# Nanobody mutations against a phage head-tail adapter protein

The target, a phage head-tail adapter protein: MIAGRMKYKLALLMPSTIENDFGEAKTTYEQTRIVNAERVKNNGRRSEEVGEHFPDYNAEFNIRDAHPVDENWRVQQLGGHLYTVTNIIPNIDKGMKTLICERVNE

The starting nanobody, numbered sequentially along its chain: EVQLVESGGGLVQPGGSLTLSCAASGFTFRTSLLAWYRQAPGKKRELVAAITSIGDTGYMDSVKGRFTISRDNAKNSVYLQMNSLRAEDTAVYYCARQDLGTTGFASWGQGTLVTVSS

Predicted structure:
Amino acid sequence: MIAGRMKYKLALLMPSTIENDFGEAKTTYEQTRIVNAERVKNNGRRSEEVGEHFPDYNAEFNIRDAHPVDENWRVQQLGGHLYTVTNIIPNIDKGMKTLICERVNE
Amino acid sequence: EVQLVESGGGLVQPGGSLTLSCAASGFTFRTSLLAWYRQAPGKKRELVAAITSIGDTGYMDSVKGRFTISRDNAKNSVYLQMNSLRAEDTAVYYCARQDLGTTGFASWGQGTLVTVSS
């Protein structure tokens, strides 16, 4: 039972490329689904948390493996920041995968 | 100009029901993720419910099964049906737009107060 550890919600954003009449490529992101996620924490660092919403450059989220997502997708933590998925580490034994993310700055 | 205007808050007894409404303008509503947040006095703002442009929904655990978020793209409106209200649901409820795709920050309304007390 891991539902209680997955306290965060992520909107998964699929990249789509649109080209205008002048050949200019424009990337947009399409909402697909909202998934439950666990935010990864290091052992021994719990007292050093900056609070419940991290302004960190990087984030790692565990989600169930079945959710469609790939590198260069974006994830919006609801109530938090927008991230780009830079890498995905599967954990096949647990039916999970870890999204390695970098914050998208405005 | 982007506007989000919440309404429907009020005083209700425990176990009662309310429907919150949010009228939106000034942005492309049908492609936005819309959400309800709430903030009780002295507490951090927390996500209550969200709905994507294609109708997929997410809820915080404590409201799941009691609250329902919905949207009406023809009316540029998002709703929160709140049933089985509890004292801990007392808060100012905010309608929010998440600007997905290029920036991560929401536009917010001014909020509507929901008070659940006997």

Every structure and binding outcome here is a computational prediction, and none has been checked by experiment.

## Ala50 to Gln and Leu100 to His

This mutant changes Ala50 to Gln in CDR2 and Leu100 to His in CDR3, and computed binding drops sharply. In the starting nanobody, which serves as the template, Ala50 grazes target Ile34 and Leu78, while Leu100 rests against target Leu13, Gln31 and Gln76. The mutant has no reliable bound model. Gln may crowd a hydrophobic spot, or His may fit poorly, but the two effects cannot be separated.

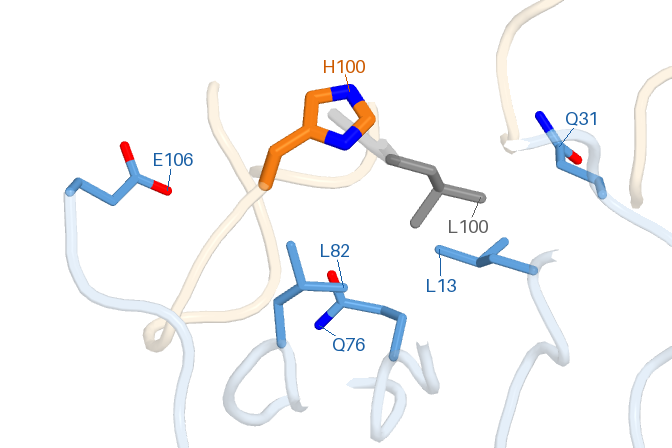
Leu100 to His is overlaid on the template's pose, with the old side chain gray, the new one orange and target residues, including Leu13, Gln31 and Gln76, blue. Each close-up shows one of several predicted models, with close polar atoms joined by dashes; some don't hold up in repeat predictions, and the text doesn't count them.

## Leu33 to Asn

Changing Leu33 to Asn in CDR1 is predicted to be very harmful. The leucine sits against target Leu78, whereas the mutant cannot be placed with confidence. Asn is similar in size but polar, so the likely cost is a lost hydrophobic pairing.

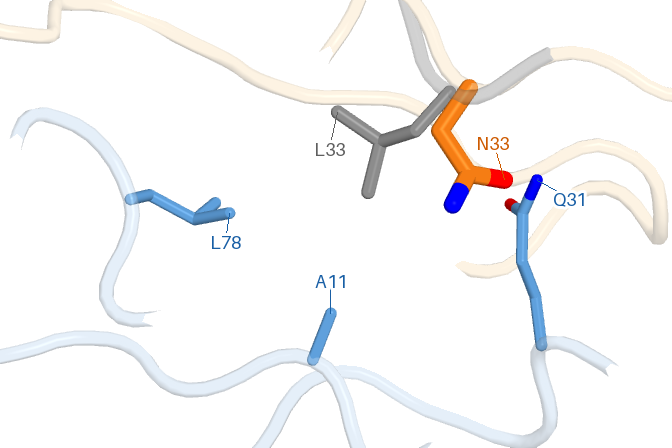
Leu33 to Asn is laid onto the template's pose near target Ala11, Gln31 and Leu78.

## Ser53 to Ile

With Ser53 to Ile in CDR2, computed binding falls a long way. Ser53 has a backbone hydrogen bond to target Gln31, and the mutant's contacts are uncertain. Ile could in principle make the same backbone bond, which suggests that the trouble lies in its bulk or its missing hydroxyl.

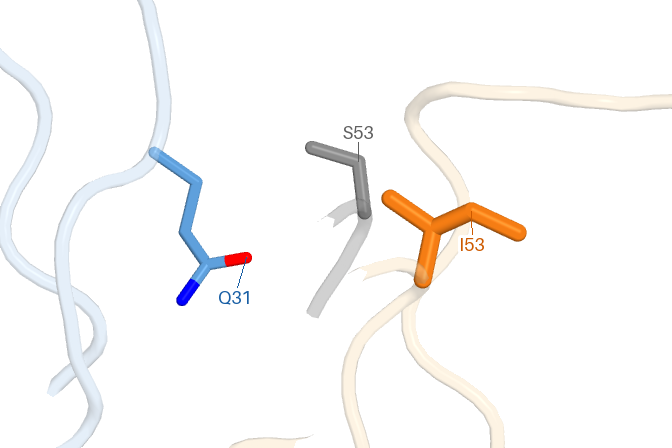
Ser53 to Ile is shown beside target Gln31.

## Leu33 to Lys

Mutating Leu33 to Lys sends computed binding far down. No dependable model shows what replaces the contact with target Leu78. Lys has a long aliphatic stem, but its charged tip is costly to bury. Together with the Asn result, this points to a need for a nonpolar side chain.

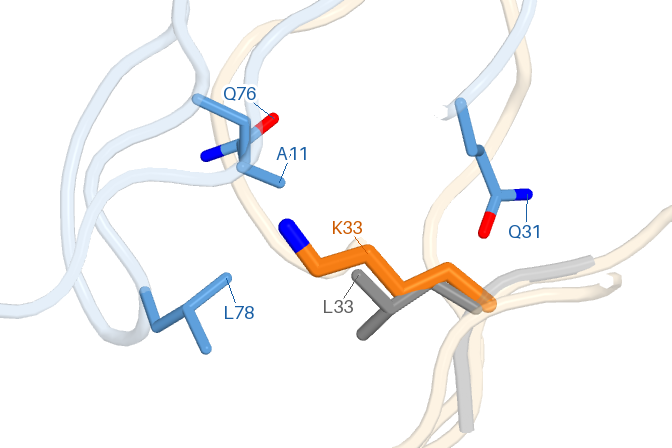
Leu33 to Lys is superimposed on the template's pose among target Ala11, Gln31, Gln76 and Leu78.

## Thr52 to Tyr

The CDR2 mutation Thr52 to Tyr is strongly harmful in the prediction. The compact threonine lies against target Gln31 and Ile34, and an aromatic ring may not fit there. No convincing complex emerges, so the starting nanobody is still the template.

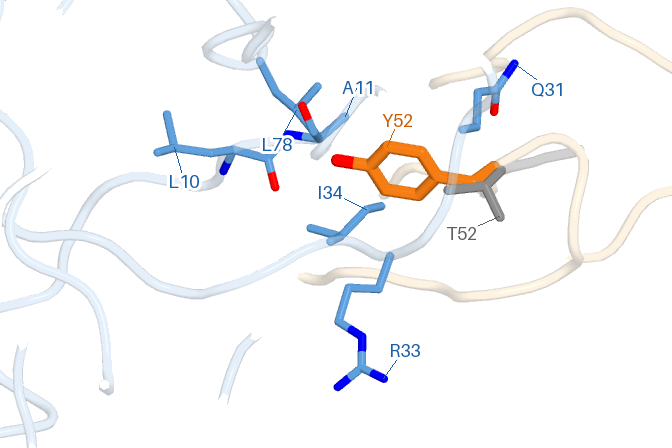
Thr52 to Tyr is overlaid on the template's pose near target Gln31, Arg33 and Ile34.

## Gly101 to Glu and Thr103 to His

Combining Gly101 to Glu with Thr103 to His in CDR3 raises computed binding greatly. Gly101 has a backbone hydrogen bond to target Arg74, which Glu101 only brushes, so there is no evident salt bridge despite the opposite charges. Thr103 touches target Glu106, while His103 lies against both Asn105 and Glu106 and hydrogen bonds to the Glu106 backbone.

The added contact with the target's C-terminus is a plausible explanation, though neither mutation is tested alone. This mutant becomes the template.

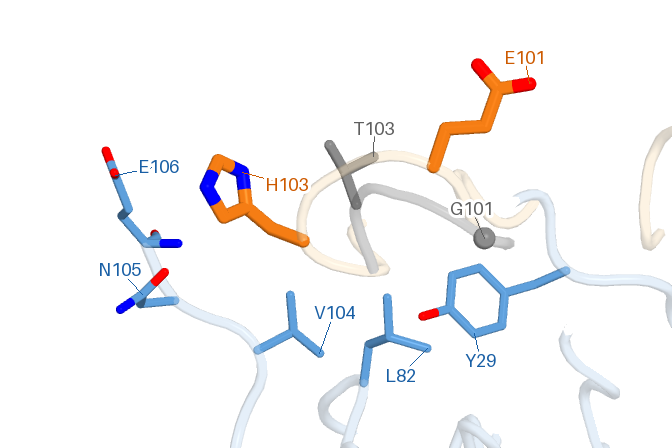
Thr103 to His and Gly101 to Glu appear with target Tyr29, Leu82, Val104, Asn105 and Glu106.

## Ser32 to Arg and Ser53 to Asp

Ser32 to Arg in CDR1, paired with Ser53 to Asp in CDR2, causes a large fall in computed binding. Both serines adjoin target Gln31, Ser32 loosely and Ser53 through its backbone hydrogen bond. The mutant's placement is unresolved. Larger, charged residues may be hard to accommodate around that glutamine, but either mutation could be responsible.

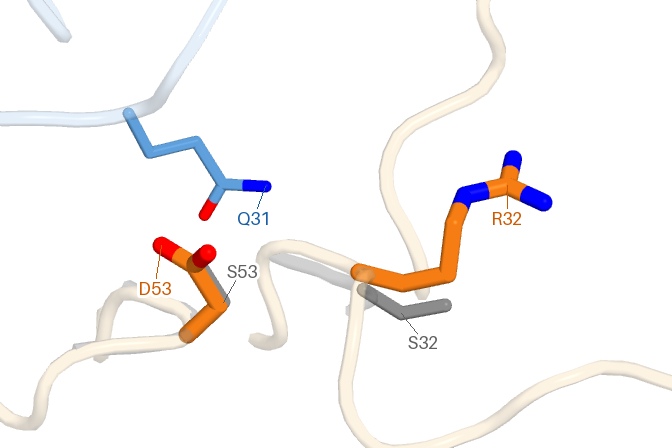
Ser53 to Asp and Ser32 to Arg are laid onto the template's pose beside target Gln31.

## Gln98 to Tyr

Gln98 to Tyr in CDR3 is predicted to be helpful. The glutamine makes only marginal contact with target Gln76. The tyrosine lies against Gln76 and Leu78 and hydrogen bonds to the backbone of target Gly79, while binder Leu33 picks up contacts with target Ala11 and Gln76.

Tyr seems well matched to this patch, offering a ring to cover nonpolar surface and a hydroxyl for exposed backbone. It joins the template.

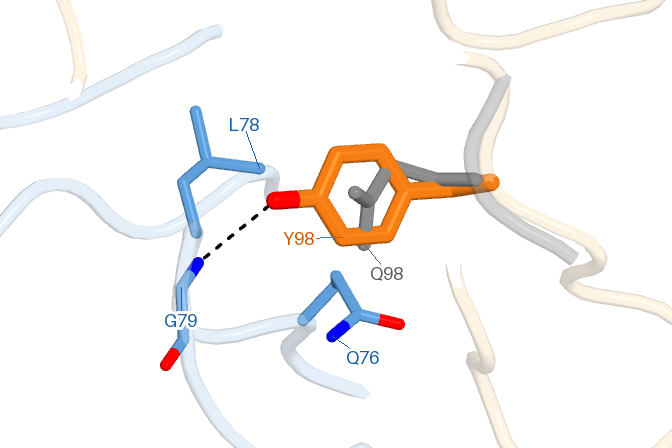
Gln98 to Tyr is shown with target Gln76, Leu78 and Gly79.

## Asp99 to Gly and Leu100 to Pro

Changing Asp99 to Gly and Leu100 to Pro in CDR3 leaves computed binding about level. Neither residue at 99 has a persistent target contact. Pro100 gives up the leucine's contacts with target Leu13, Gln31 and Gln76, and binder Leu33 loses those with Ala11 and Gln76. The contacts do not explain why this costs so little. The template stays as it is.

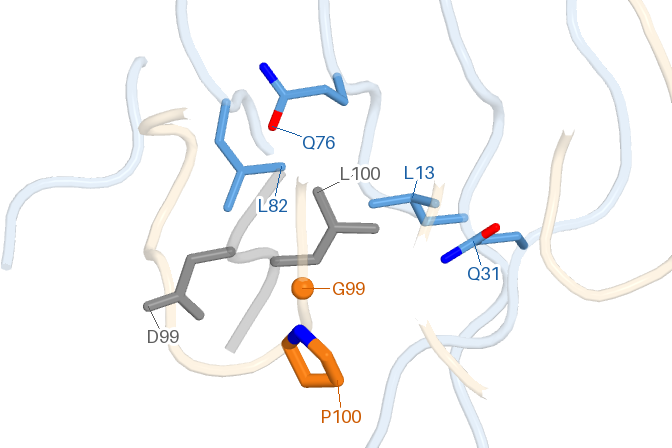
Leu100 to Pro and Asp99 to Gly appear with target Leu13, Gln31, Gln76 and Leu82.

## Gly104 to Leu

Computed binding goes down steeply when CDR3 takes the mutation Gly104 to Leu. Glycine just skims target Gln76, Gly80 and Leu82, and the mutant yields no trustworthy complex. There may be no room for the side chain, or the loop may need a backbone shape that glycine adopts more easily.

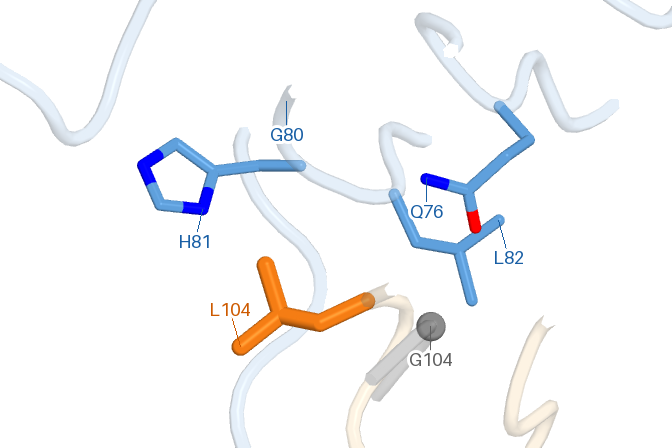
Gly104 to Leu is overlaid on the template's pose near target Gln76, Gly80, His81 and Leu82.

## Thr57 to Met and Tyr98 to Leu

Thr57 to Met in CDR2 and Tyr98 to Leu in CDR3 are together predicted to be very harmful. Position 57 grazes target Ile34 with either residue. Leu98 keeps only a faint touch on target Leu78, losing the Gln76 contact and the hydrogen bond to Gly79. Binder Leu33 also loses Ala11 and Gln76, although the Pro100 mutant tolerates that. Removing the tyrosine is therefore the likelier cause, but Met57 cannot be excluded.

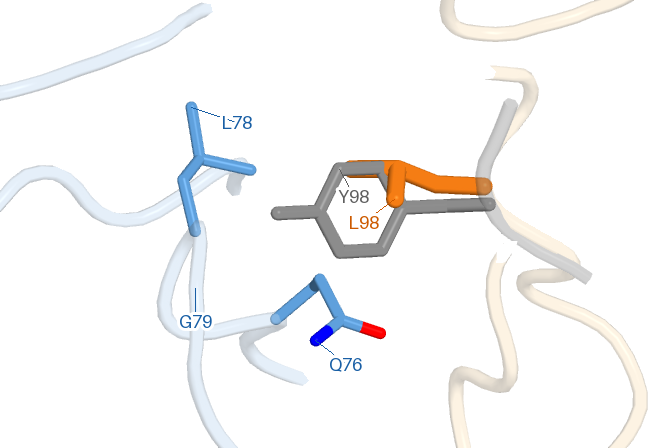
Tyr98 to Leu is shown with target Gln76, Leu78 and Gly79.

## Ser32 to Ala

Ser32 to Ala in CDR1 is predicted to be harmless, with no real gain either. Both residues make only light contact with target Gln31, so the hydroxyl appears dispensable. The template keeps Ser32.

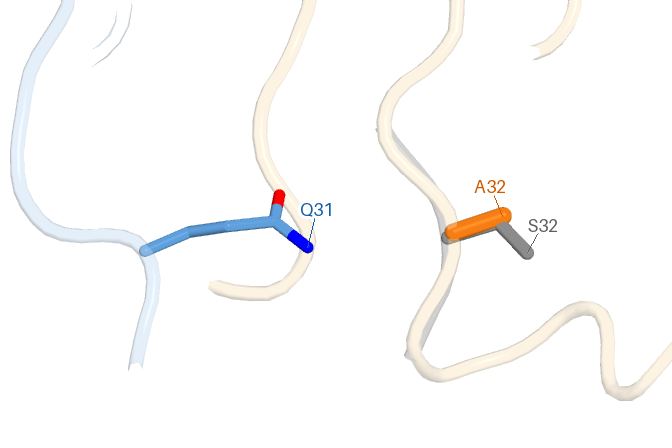
Ser32 to Ala appears next to target Gln31.

## Thr52 to Asn

After Thr52 to Asn, computed binding is much lower. Threonine's contacts with target Gln31 and Ile34 have no reliably modelled counterpart in the mutant. Since Asn is close to Thr in size, bulk cannot explain both this result and the Tyr one. The site may prefer a compact, β-branched residue with some nonpolar surface.

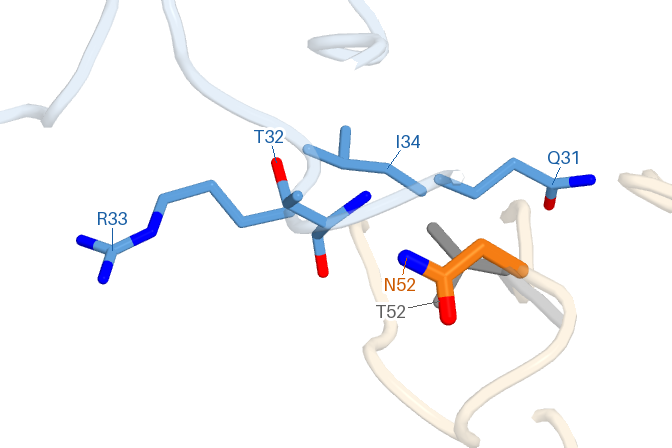
Thr52 to Asn is superimposed on the template's pose along target Gln31, Thr32, Arg33 and Ile34.

## Gly58 to Ala

The mutation Gly58 to Ala in CDR2 makes little difference to computed binding. Gly58 scarcely reaches target Ile34, whereas Ala58 rests on both Lys9 and Ile34. Meanwhile, binder Leu33 loses its contact with target Ala11. A methyl group appears to fit without a net benefit, and it is not carried forward.

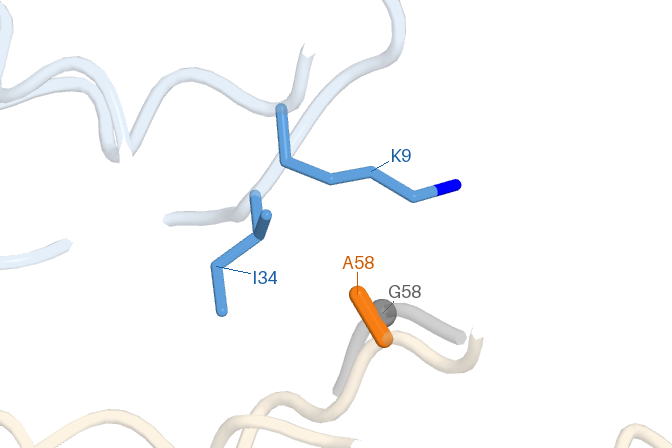
Gly58 to Ala is shown with target Lys9 and Ile34.

## Ile54 to Tyr and Gly58 to Pro

Putting Ile54 to Tyr and Gly58 to Pro into CDR2 cuts computed binding severely. In the template, Ile54 leans on target Thr32 and Gly58 is at the edge of target Ile34. The mutant's new contacts cannot be trusted. Proline could distort the backbone, or the tyrosine could sit badly against Thr32.

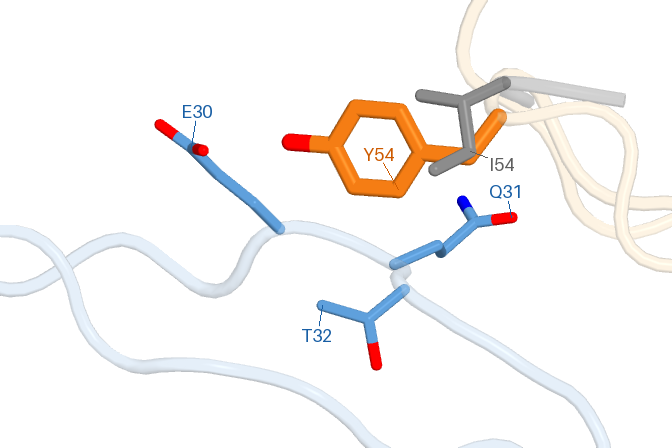
Ile54 to Tyr is laid onto the template's pose near target Glu30, Gln31 and Thr32.

## Asp56 to Lys and Thr102 to Ser

The pair Asp56 to Lys in CDR2 and Thr102 to Ser in CDR3 is predicted to do substantial harm. Asp56 lies against target Arg33 and hydrogen bonds to the Ile34 backbone, while Thr102 only brushes target Leu82 and Val104. Lys would remove a hydrogen bond acceptor and put a positive charge beside an arginine. That makes it the main suspect, though there is no credible bound model or single mutant to confirm it.

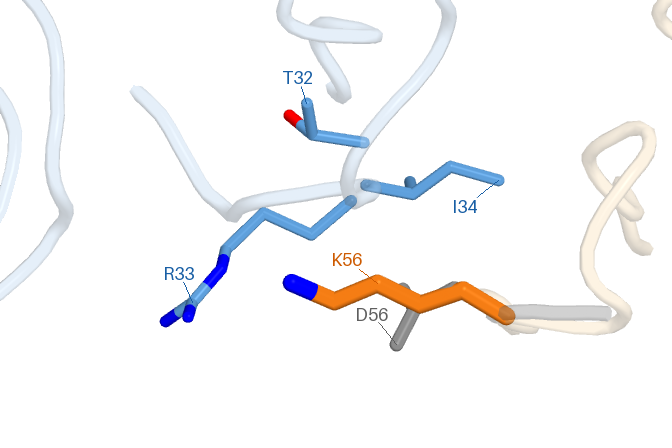
Asp56 to Lys is overlaid on the template's pose beside target Thr32, Arg33 and Ile34.

## Thr52 to Ile and Leu100 to Thr

With Thr52 to Ile in CDR2 and Leu100 to Thr in CDR3, computed binding goes up. Ile52 retains the contacts with target Gln31 and Ile34 and adds Thr32 and Arg33. Thr100 keeps target Leu13 and Gln76 but lets go of Gln31. Elsewhere, binder Glu101 now meets target Thr28 and hydrogen bonds to the Tyr29 backbone, while binder Leu33 loses target Ala11.

Ile preserves threonine's β-branching and adds nonpolar surface, which could explain why it fares differently from Tyr and Asn. The changes in CDR3 may matter just as much. Both mutations are kept.

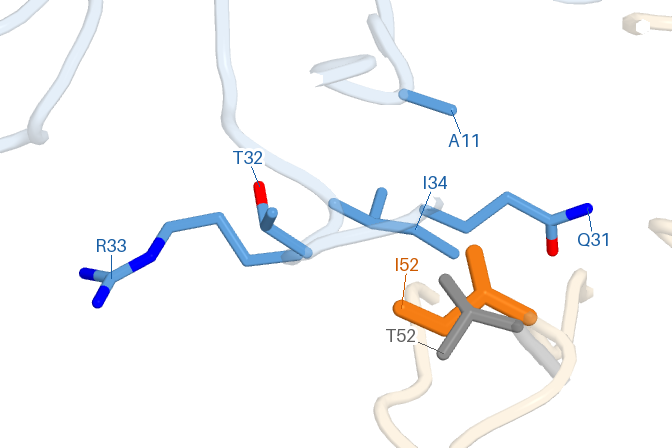
Thr52 to Ile is shown with target Ala11, Gln31, Thr32, Arg33 and Ile34.

## The resulting nanobody

The best design of the series carries Thr52 to Ile, Gln98 to Tyr, Leu100 to Thr, Gly101 to Glu and Thr103 to His. Its computed binding is far above that of the start, and its interface is predicted with confidence.

Its sequence: EVQLVESGGGLVQPGGSLTLSCAASGFTFRTSLLAWYRQAPGKKRELVAAIISIGDTGYMDSVKGRFTISRDNAKNSVYLQMNSLRAEDTAVYYCARYDTETHGFASWGQGTLVTVSS

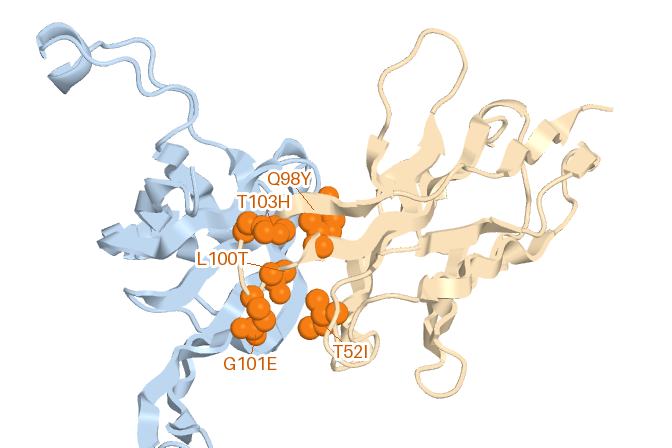
The whole complex is shown with the target pale blue, the binder pale orange and the side chains that differ from the start as orange spheres.

## What this target wants from a binder

The predictions favor covering two main patches. Along the target strand from Gln31 to Ile34, they favor a β-branched residue at binder position 52, with Ile in the best design. Around it, binder Thr31 and Ser53 hydrogen bond to Gln31, Ile54 contacts Thr32, and Asp56 sits by Arg33 while bonding to the Ile34 backbone.

Around target Gln76, Leu78 and Gly79, they favor nonpolar cover combined with hydrogen bonds. Binder Leu33, framework Leu47 and Tyr98 surround Leu78. Tyr98 and framework Tyr37 both bond to the Gly79 backbone, and Gly104 makes a backbone hydrogen bond to Gln76. Binder Glu101 and His103 are favored as a pair, although the reason is uncertain because His103 is not among the best design's main contacts. Positions 99 and 100 look more permissive, and Ala is tolerated at 32 and 58.

The clearest things to avoid in the binder are Asn or Lys at 33, Tyr or Asn at 52, Ile at 53 and Leu at 104. Lys at 56 and Leu at 98 also look unfavorable, but that evidence, like the evidence against Arg32, Gln50, Asp53, Tyr54, Pro58 and His100, comes only from double mutants.